# Tuning a nanobody against an ArsR family regulator

The starting design is a 119-residue nanobody that sits against a largely helical surface of an ArsR family transcriptional regulator from unclassified Candidatus Altiarchaeales. All structures and binding effects here are inferred by computation, not observed.

Target sequence: MKMTHEKSLLLKFLGDTPQLRIVDFLLAHYRYDYSKKEIAEGAGIAVSTLYKVWGELEDLGIVTPTRAYGNTQLFRINTENPLVKELAKMDIALIEMTAPKEIPAINQE

Starting design: QVQLQESGGGLVQAGGSLRLSCAASGTDVSKYIMGWYRQAPGKQREWVAGIYQLDVTNYADFVKGRFTISRDNAKNTVFLQMNSLKPEDTAVYYCNRRSTSGYSPDDPWGKGTQVTVSS

Computed backbone of the complex, before any changes:
């Protein structure tokens, strides 16, 4: 039986909120754009929850619209945004501070 | 099933260059933290380089700007360009995938590729 995905260190240390779940997903997928529905699914939140917090992310310039087709607008994380850059640095620092310096030996033969 | 396959190792003279590749299947290298480690005989495995979110890269002090980690998401491959190689760089080099939740024993490793630097 597989467990659910463990929370990122960012969520564990700063709090597990819809805003940070969206940011966490988009940072991990920063090269791609997604619809709001796809972002909600990736972030593990209901679409209705995403709509409640989306305005905050837009107002801070954290997300940016990209392509549109039909009635669907796609979005990507704004990697030039100063807050996005600082969140990414914090995430990386958390990962590095908790990384083991010694790795278990790989089986040989 | 996630698999990582290193290649590009070999024998090279000191001062030379090698480019290691880590081809991935069953996973998307753009969605994970990818890293290179090395292990020389009689030594512990040590971190060499990592590529993180936003393509931020970090390196161990002992490489001093001689190595460059990169990834080509279209090929689902991570690279380690090694320049100005020294005999001390002789080791088996491994790539590794990690999530942002920290280290897990289940995080996949490659089988490694031997790099040998002669004087």
């Amino acid at each position: 039986m597989k467990m659910t995905h463990e929370k990122s260190l960012l969520l564990k240390f700063l709090g597990d909120t819809p805003q940070l779940r969206i940011v966490d997903f988009l940072l991990a997928h920063y090269r791609y754009d997604y619809s709001k529905k796809e972002i909600a699914e990736g972030a593990g939140i209901a679409v209705s929850t995403l709509y409640k917090v989306w305005g905050e992310l837009e107002d801070l310039g954290i997300v940016t619209p990209t392509r549109a087709y039909g009635n669907t607008q796609l979005f990507r994380i704004n990697t030039e945004n100063p807050l996005v850059k600082e969140l990414a640095k914090m995430d990386i620092a958390l990962i590095e501070m908790t990384a083991p310096k010694e790795i278990p030996a790989i089986n040989q033969e | 099933q996630v698999q990582l396959q290193e290649s590009g190792g070999g024998l090279v003279q000191a001062g030379g260059s090698l480019r290691l590749s880590c081809a991935a299947s069953g996973t998307d290298v753009s969605k994970y933290i990818m890293g290179w480690y090395r292990q020389a005989p009689g030594k512990q495995r040590e971190w060499v380089a990592g590529i993180y979110q936003l393509d931020v890269t970090n390196y161990a002090d002992f490489v001093k700007g001689r190595f460059t980690i990169s990834r080509d998401n279209a090929k689902n491959t991570v690279f380690l360009q090694m320049n100005s190689l020294k005999p001390e760089d002789t080791a088996v080099y491994y790539c590794n995938r990690r999530s942002t939740s920290g280290y897990s024993p289940d995080d996949p490793w490659g089988k490694g590729t031997q790099v040998t630097v002669s004087s």

Numbering is sequential along each chain, not an antibody scheme. In the binder's CDR2, Y52 and N58 hydrogen-bond to target E96, Q53 bonds to target D91, and L54 nestles against target L27 and Y30. In CDR3, T100 pairs its backbone with that of target L9. Framework residues cover target I103 and I106. Each candidate is made from, and compared with, the parent sequence, meaning the best design so far.

## 1. T100R

Problem: What verdict would you give T100R, in CDR3?

Solution: Favourable; predicted binding goes up. Arginine keeps threonine's backbone bond to target L9 and contact with target I95, adding salt bridges to target D24 and D91. A long, positive side chain probably suits this acidic pair. The mutation is carried forward.

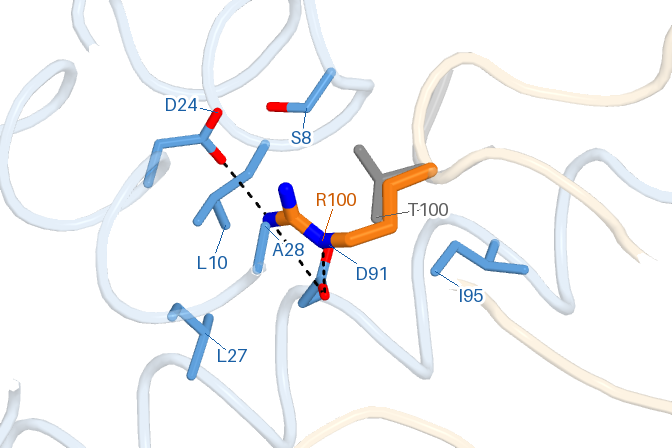
T100R near target D24, D91 and I95, with the old side chain gray, the new one orange and target residues blue. In every panel, a dashed line is a polar contact in that particular model; the text counts only contacts that most of the models share.

## 2. R100S and P105A

Problem: Do R100S and P105A, in CDR3, undermine what the parent sequence does well?

Solution: Yes, predicted binding falls sharply. Serine retains only the backbone bond to target L9, and the pose shifts. A105 grazes target I106, where proline had no steady contact. The lost salt bridges are the likelier cause, though neither mutation is isolated.

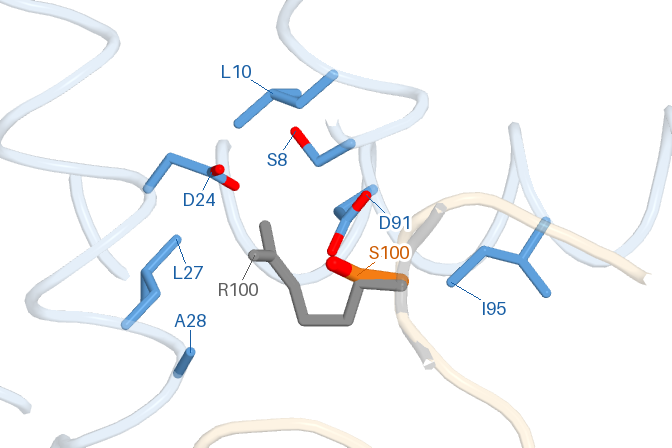
R100S near target D24, D91 and I95.

## 3. Q53F

Problem: Does Q53F, in CDR2, make a better or a worse binder?

Solution: A worse binder, by prediction. Glutamine hydrogen-bonds to the backbone of target A28, whereas phenylalanine lies against target L27, Y30 and D91. Binder L54 also loses target A88. In these surroundings, the new packing apparently fails to repay those losses.

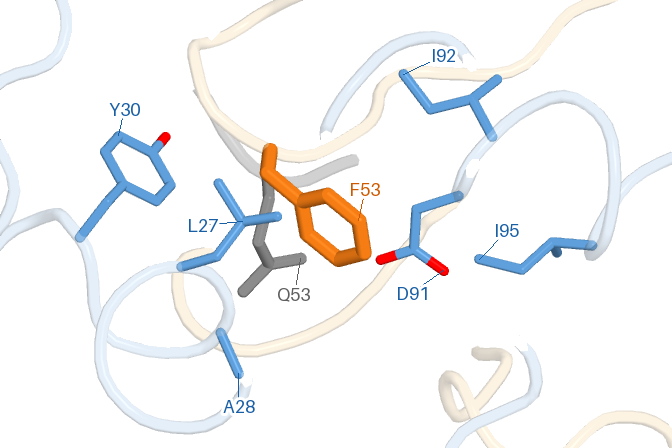
Q53F near target L27, A28, Y30 and D91.

## 4. S104Y

Problem: Would you say S104Y, in CDR3, makes this a weaker binder?

Solution: Not weaker, just about equivalent in the model. Serine has no steady partner and tyrosine only brushes target K12, suggesting a peripheral position. The parent sequence stays.

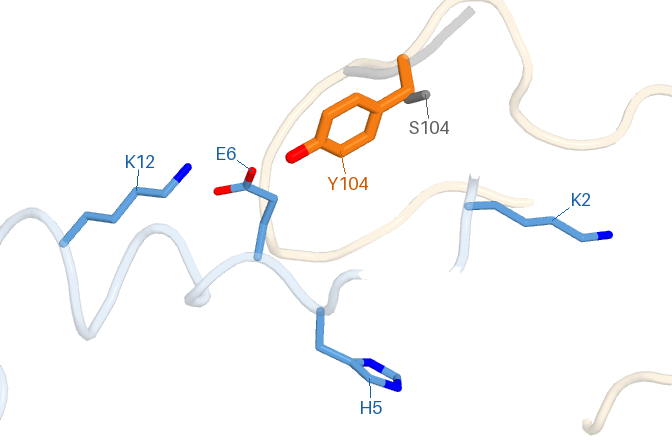
S104Y near target E6 and K12.

## 5. S30T and Y52F

Problem: How would you judge S30T in CDR1 with Y52F in CDR2?

Solution: Unfavourable; predicted binding goes down. Phenylalanine stays against target I92 and E96 but lacks the hydroxyl that bonded to the latter. T30 rests on target R31, replacing serine's glancing contacts. Either mutation could be responsible.

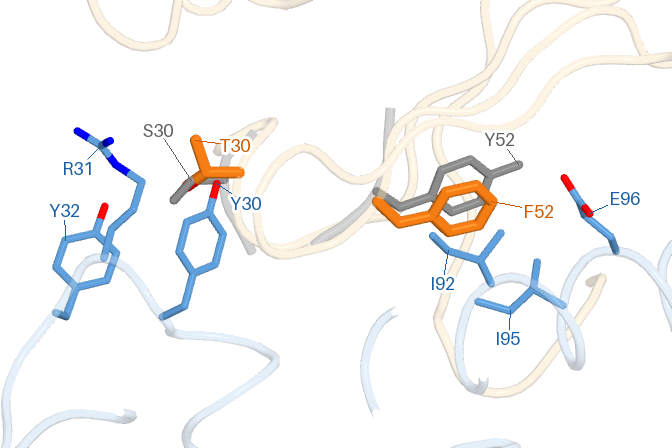
Y52F and S30T near target R31, I92 and E96.

## 6. S101E and Y103A

Problem: Do the CDR3 mutations S101E and Y103A undermine the parent sequence?

Solution: Yes, they are predicted to. E101 gives up serine's bond to the backbone of target K7 and brings negative charge beside target E6. A103 still touches target P100, but without tyrosine's broad ring. Repulsion or reduced packing may contribute.

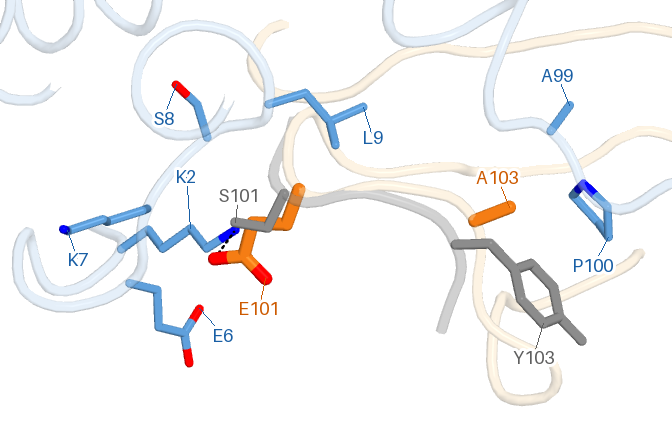
S101E and Y103A near target E6, K7 and P100.

## 7. S101A and G102L

Problem: Could you assess whether S101A with G102L, in CDR3, gives a better or a worse binder?

Solution: A worse one, as modelled. Alanine touches target E6 but cannot make serine's bond to target K7. Leucine reaches target L9 and T98, where glycine made little contact. Losing glycine's flexibility might offset that gain, but the contacts do not settle it.

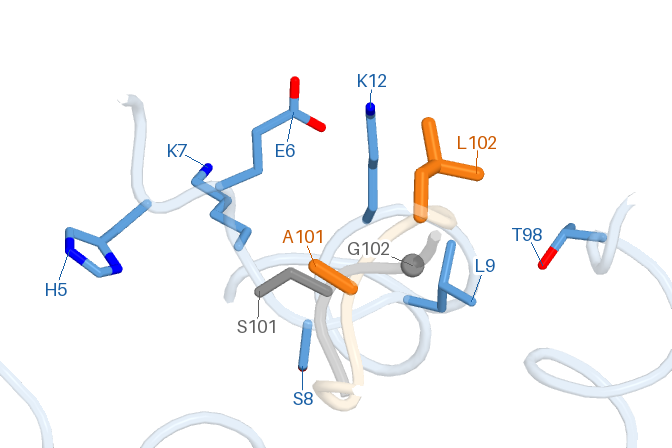
S101A and G102L near target E6, K7, L9 and T98.

## 8. K31I and N58R

Problem: Do K31I in CDR1 and N58R in CDR2 make this a weaker binder?

Solution: Not weaker; predicted to be stronger, in fact. Isoleucine keeps lysine's contacts with target H29 and Y32 and adds target A28. Arginine turns asparagine's hydrogen bond with target E96 into a salt bridge, while binder Y52 loses its bond there. Either nonpolar packing or charge pairing could help, and both mutations are carried forward.

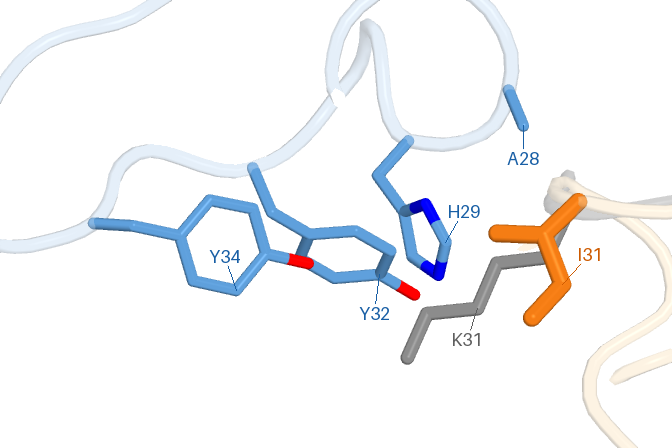
K31I near target A28, H29 and Y32.

## 9. D28F and R100Y

Problem: What is your verdict on D28F in CDR1 with R100Y in CDR3?

Solution: Very unfavourable; computed binding drops steeply. F28 loses aspartate's hydrogen bond to target Y32 and finds no lasting partner. Y100 lies against target D91 and I95 but, being neutral, cannot replace arginine's salt bridges. Both losses plausibly matter.

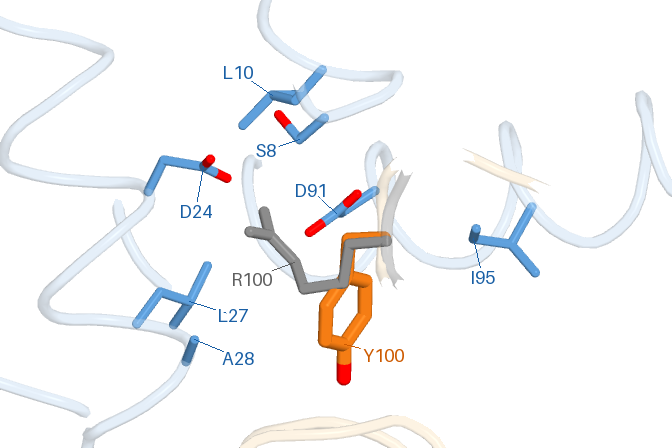
R100Y near target D24, D91 and I95.

## 10. I31L and R100K

Problem: Do I31L in CDR1 and R100K in CDR3 undermine the parent sequence?

Solution: Yes, predicted binding declines. Lysine preserves the salt bridges to target D24 and D91 but loses target A28. Leucine keeps target H29 while losing target A28 and Y32. Shape therefore seems to matter alongside charge, at one position or both.

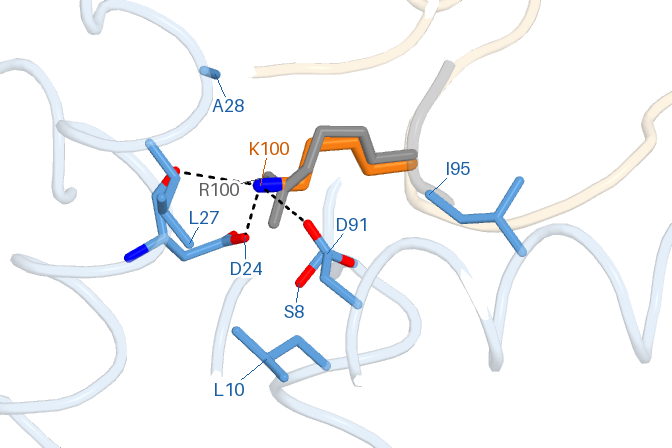
R100K near target D24, A28 and D91.

## 11. Y52H and Q53F

Problem: Do Y52H and Q53F, neighbours in CDR2, make a better or a worse binder?

Solution: A better binder, by prediction. The pose shifts. Tyrosine lay against target I92, I95 and E96; the smaller histidine settles among target L27, A88 and I92 and hydrogen-bonds to target D91. F53 gives up glutamine's bond to that aspartate and meets target L27 and Y30. Since Q53F alone fared worse earlier, histidine may supply the polar contact that frees phenylalanine to pack. Both mutations are carried forward.

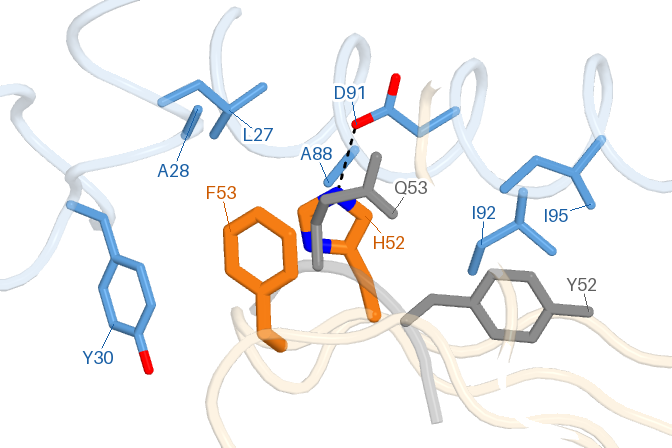
Y52H and Q53F near target L27, Y30, A88 and D91.

## 12. D28E

Problem: Can you tell whether D28E, in CDR1, weakens the binder?

Solution: It does not; predicted binding is comparable. In the current pose, either acid forms a salt bridge with target R31, so the extra length seems unimportant. The parent sequence keeps D28.

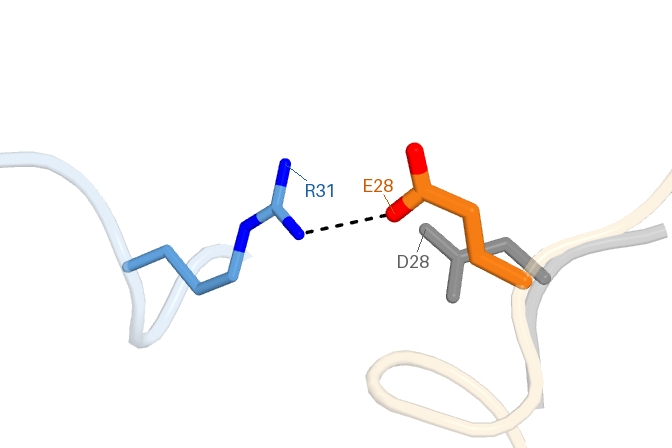
D28E near target R31.

## 13. H52Y and F53M

Problem: What verdict would you give H52Y with F53M, in CDR2?

Solution: Unfavourable; modelled binding goes down. Tyrosine returns to target I95 and E96, losing histidine's bond to target D91. Methionine meets target D91 and I92 instead of target L27 and Y30. The pose shifts and binder D28 loses its salt bridge, suggesting that this CDR2 pair also helps position CDR1.

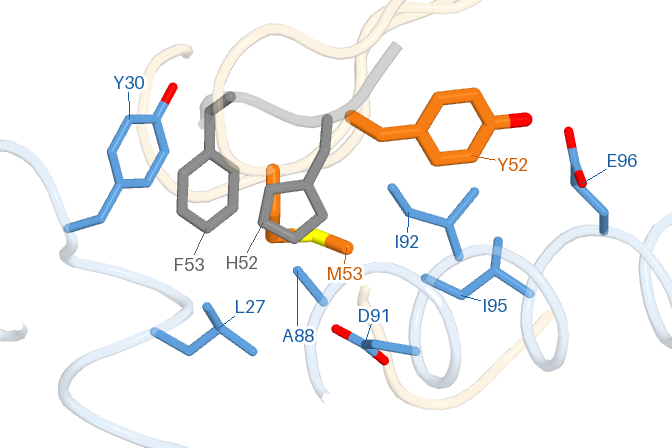
H52Y and F53M near target L27, Y30, D91 and E96.

## 14. S30D and S101E

Problem: Do S30D in CDR1 and S101E in CDR3 undermine the parent sequence?

Solution: No, the candidate is predicted to keep pace. D30 retains serine's backbone bond to target Y30 and adds a salt bridge to target R31. E101, like serine, touches target E6. The contacts do not explain why the added bridge brings no net gain. Neither mutation is kept.

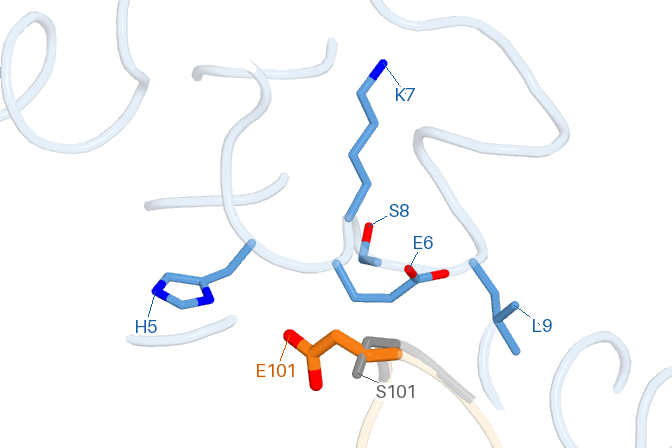
S101E near target E6 and K7.

## 15. I31G and H52Y

Problem: Is the binder better or worse with I31G in CDR1 and H52Y in CDR2?

Solution: Far worse, as computed. Tyrosine again forfeits histidine's bond to target D91, the pose shifts, and binder D28 loses its bridge to target R31. Binder position 31 only skims the target either way, though glycine might loosen the loop. The two effects cannot be separated.

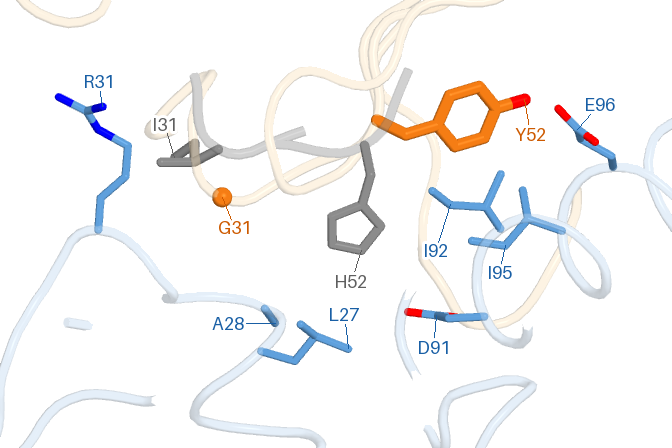
H52Y and I31G near target A28, R31, D91 and E96.

## 16. R100L

Problem: Does R100L, in CDR3, make this a weaker binder?

Solution: Yes, it is expected to be weaker. Leucine keeps the backbone bond to target L9 and touches target A28 and D91, but both salt bridges disappear. This single mutation supports the inference that positive charge matters here.

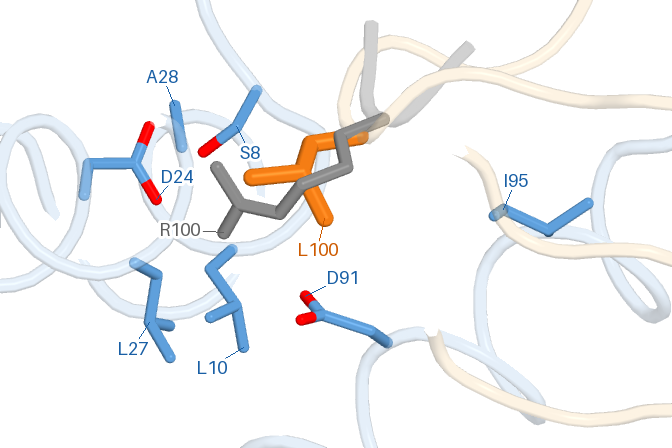
R100L near target D24, A28 and D91.

## What this target wants

The best design carries K31I, Y52H, Q53F, N58R and T100R. It is predicted to bind far better than the start, with a confidently modelled interface.

Final design: QVQLQESGGGLVQAGGSLRLSCAASGTDVSIYIMGWYRQAPGKQREWVAGIHFLDVTRYADFVKGRFTISRDNAKNTVFLQMNSLKPEDTAVYYCNRRSRSGYSPDDPWGKGTQVTVSS

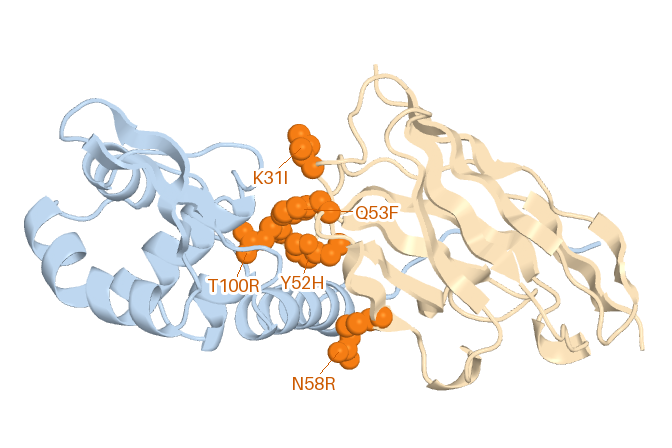
The final complex, with the target pale blue, the binder pale orange and side chains that differ from the start as orange spheres.

The predictions favour arginine at binder position 100, bridging target D24 and D91 while its backbone pairs with target L9. In CDR2, they favour compact, polar H52 at target D91 together with aromatic F53 against target L27 and Y30. Either acid at binder position 28 suits target R31. Binder I31 and R58 helped as a pair, though in the final pose I31 makes little contact and R58 lies along target K89, I92 and A93.

The predictions argue against neutral residues at binder position 100, F53 beside Y52, and restoring tyrosine once H52 is in place. Added nonpolar contact appears to be a poor trade when it leaves the target's acidic pair without a charged partner.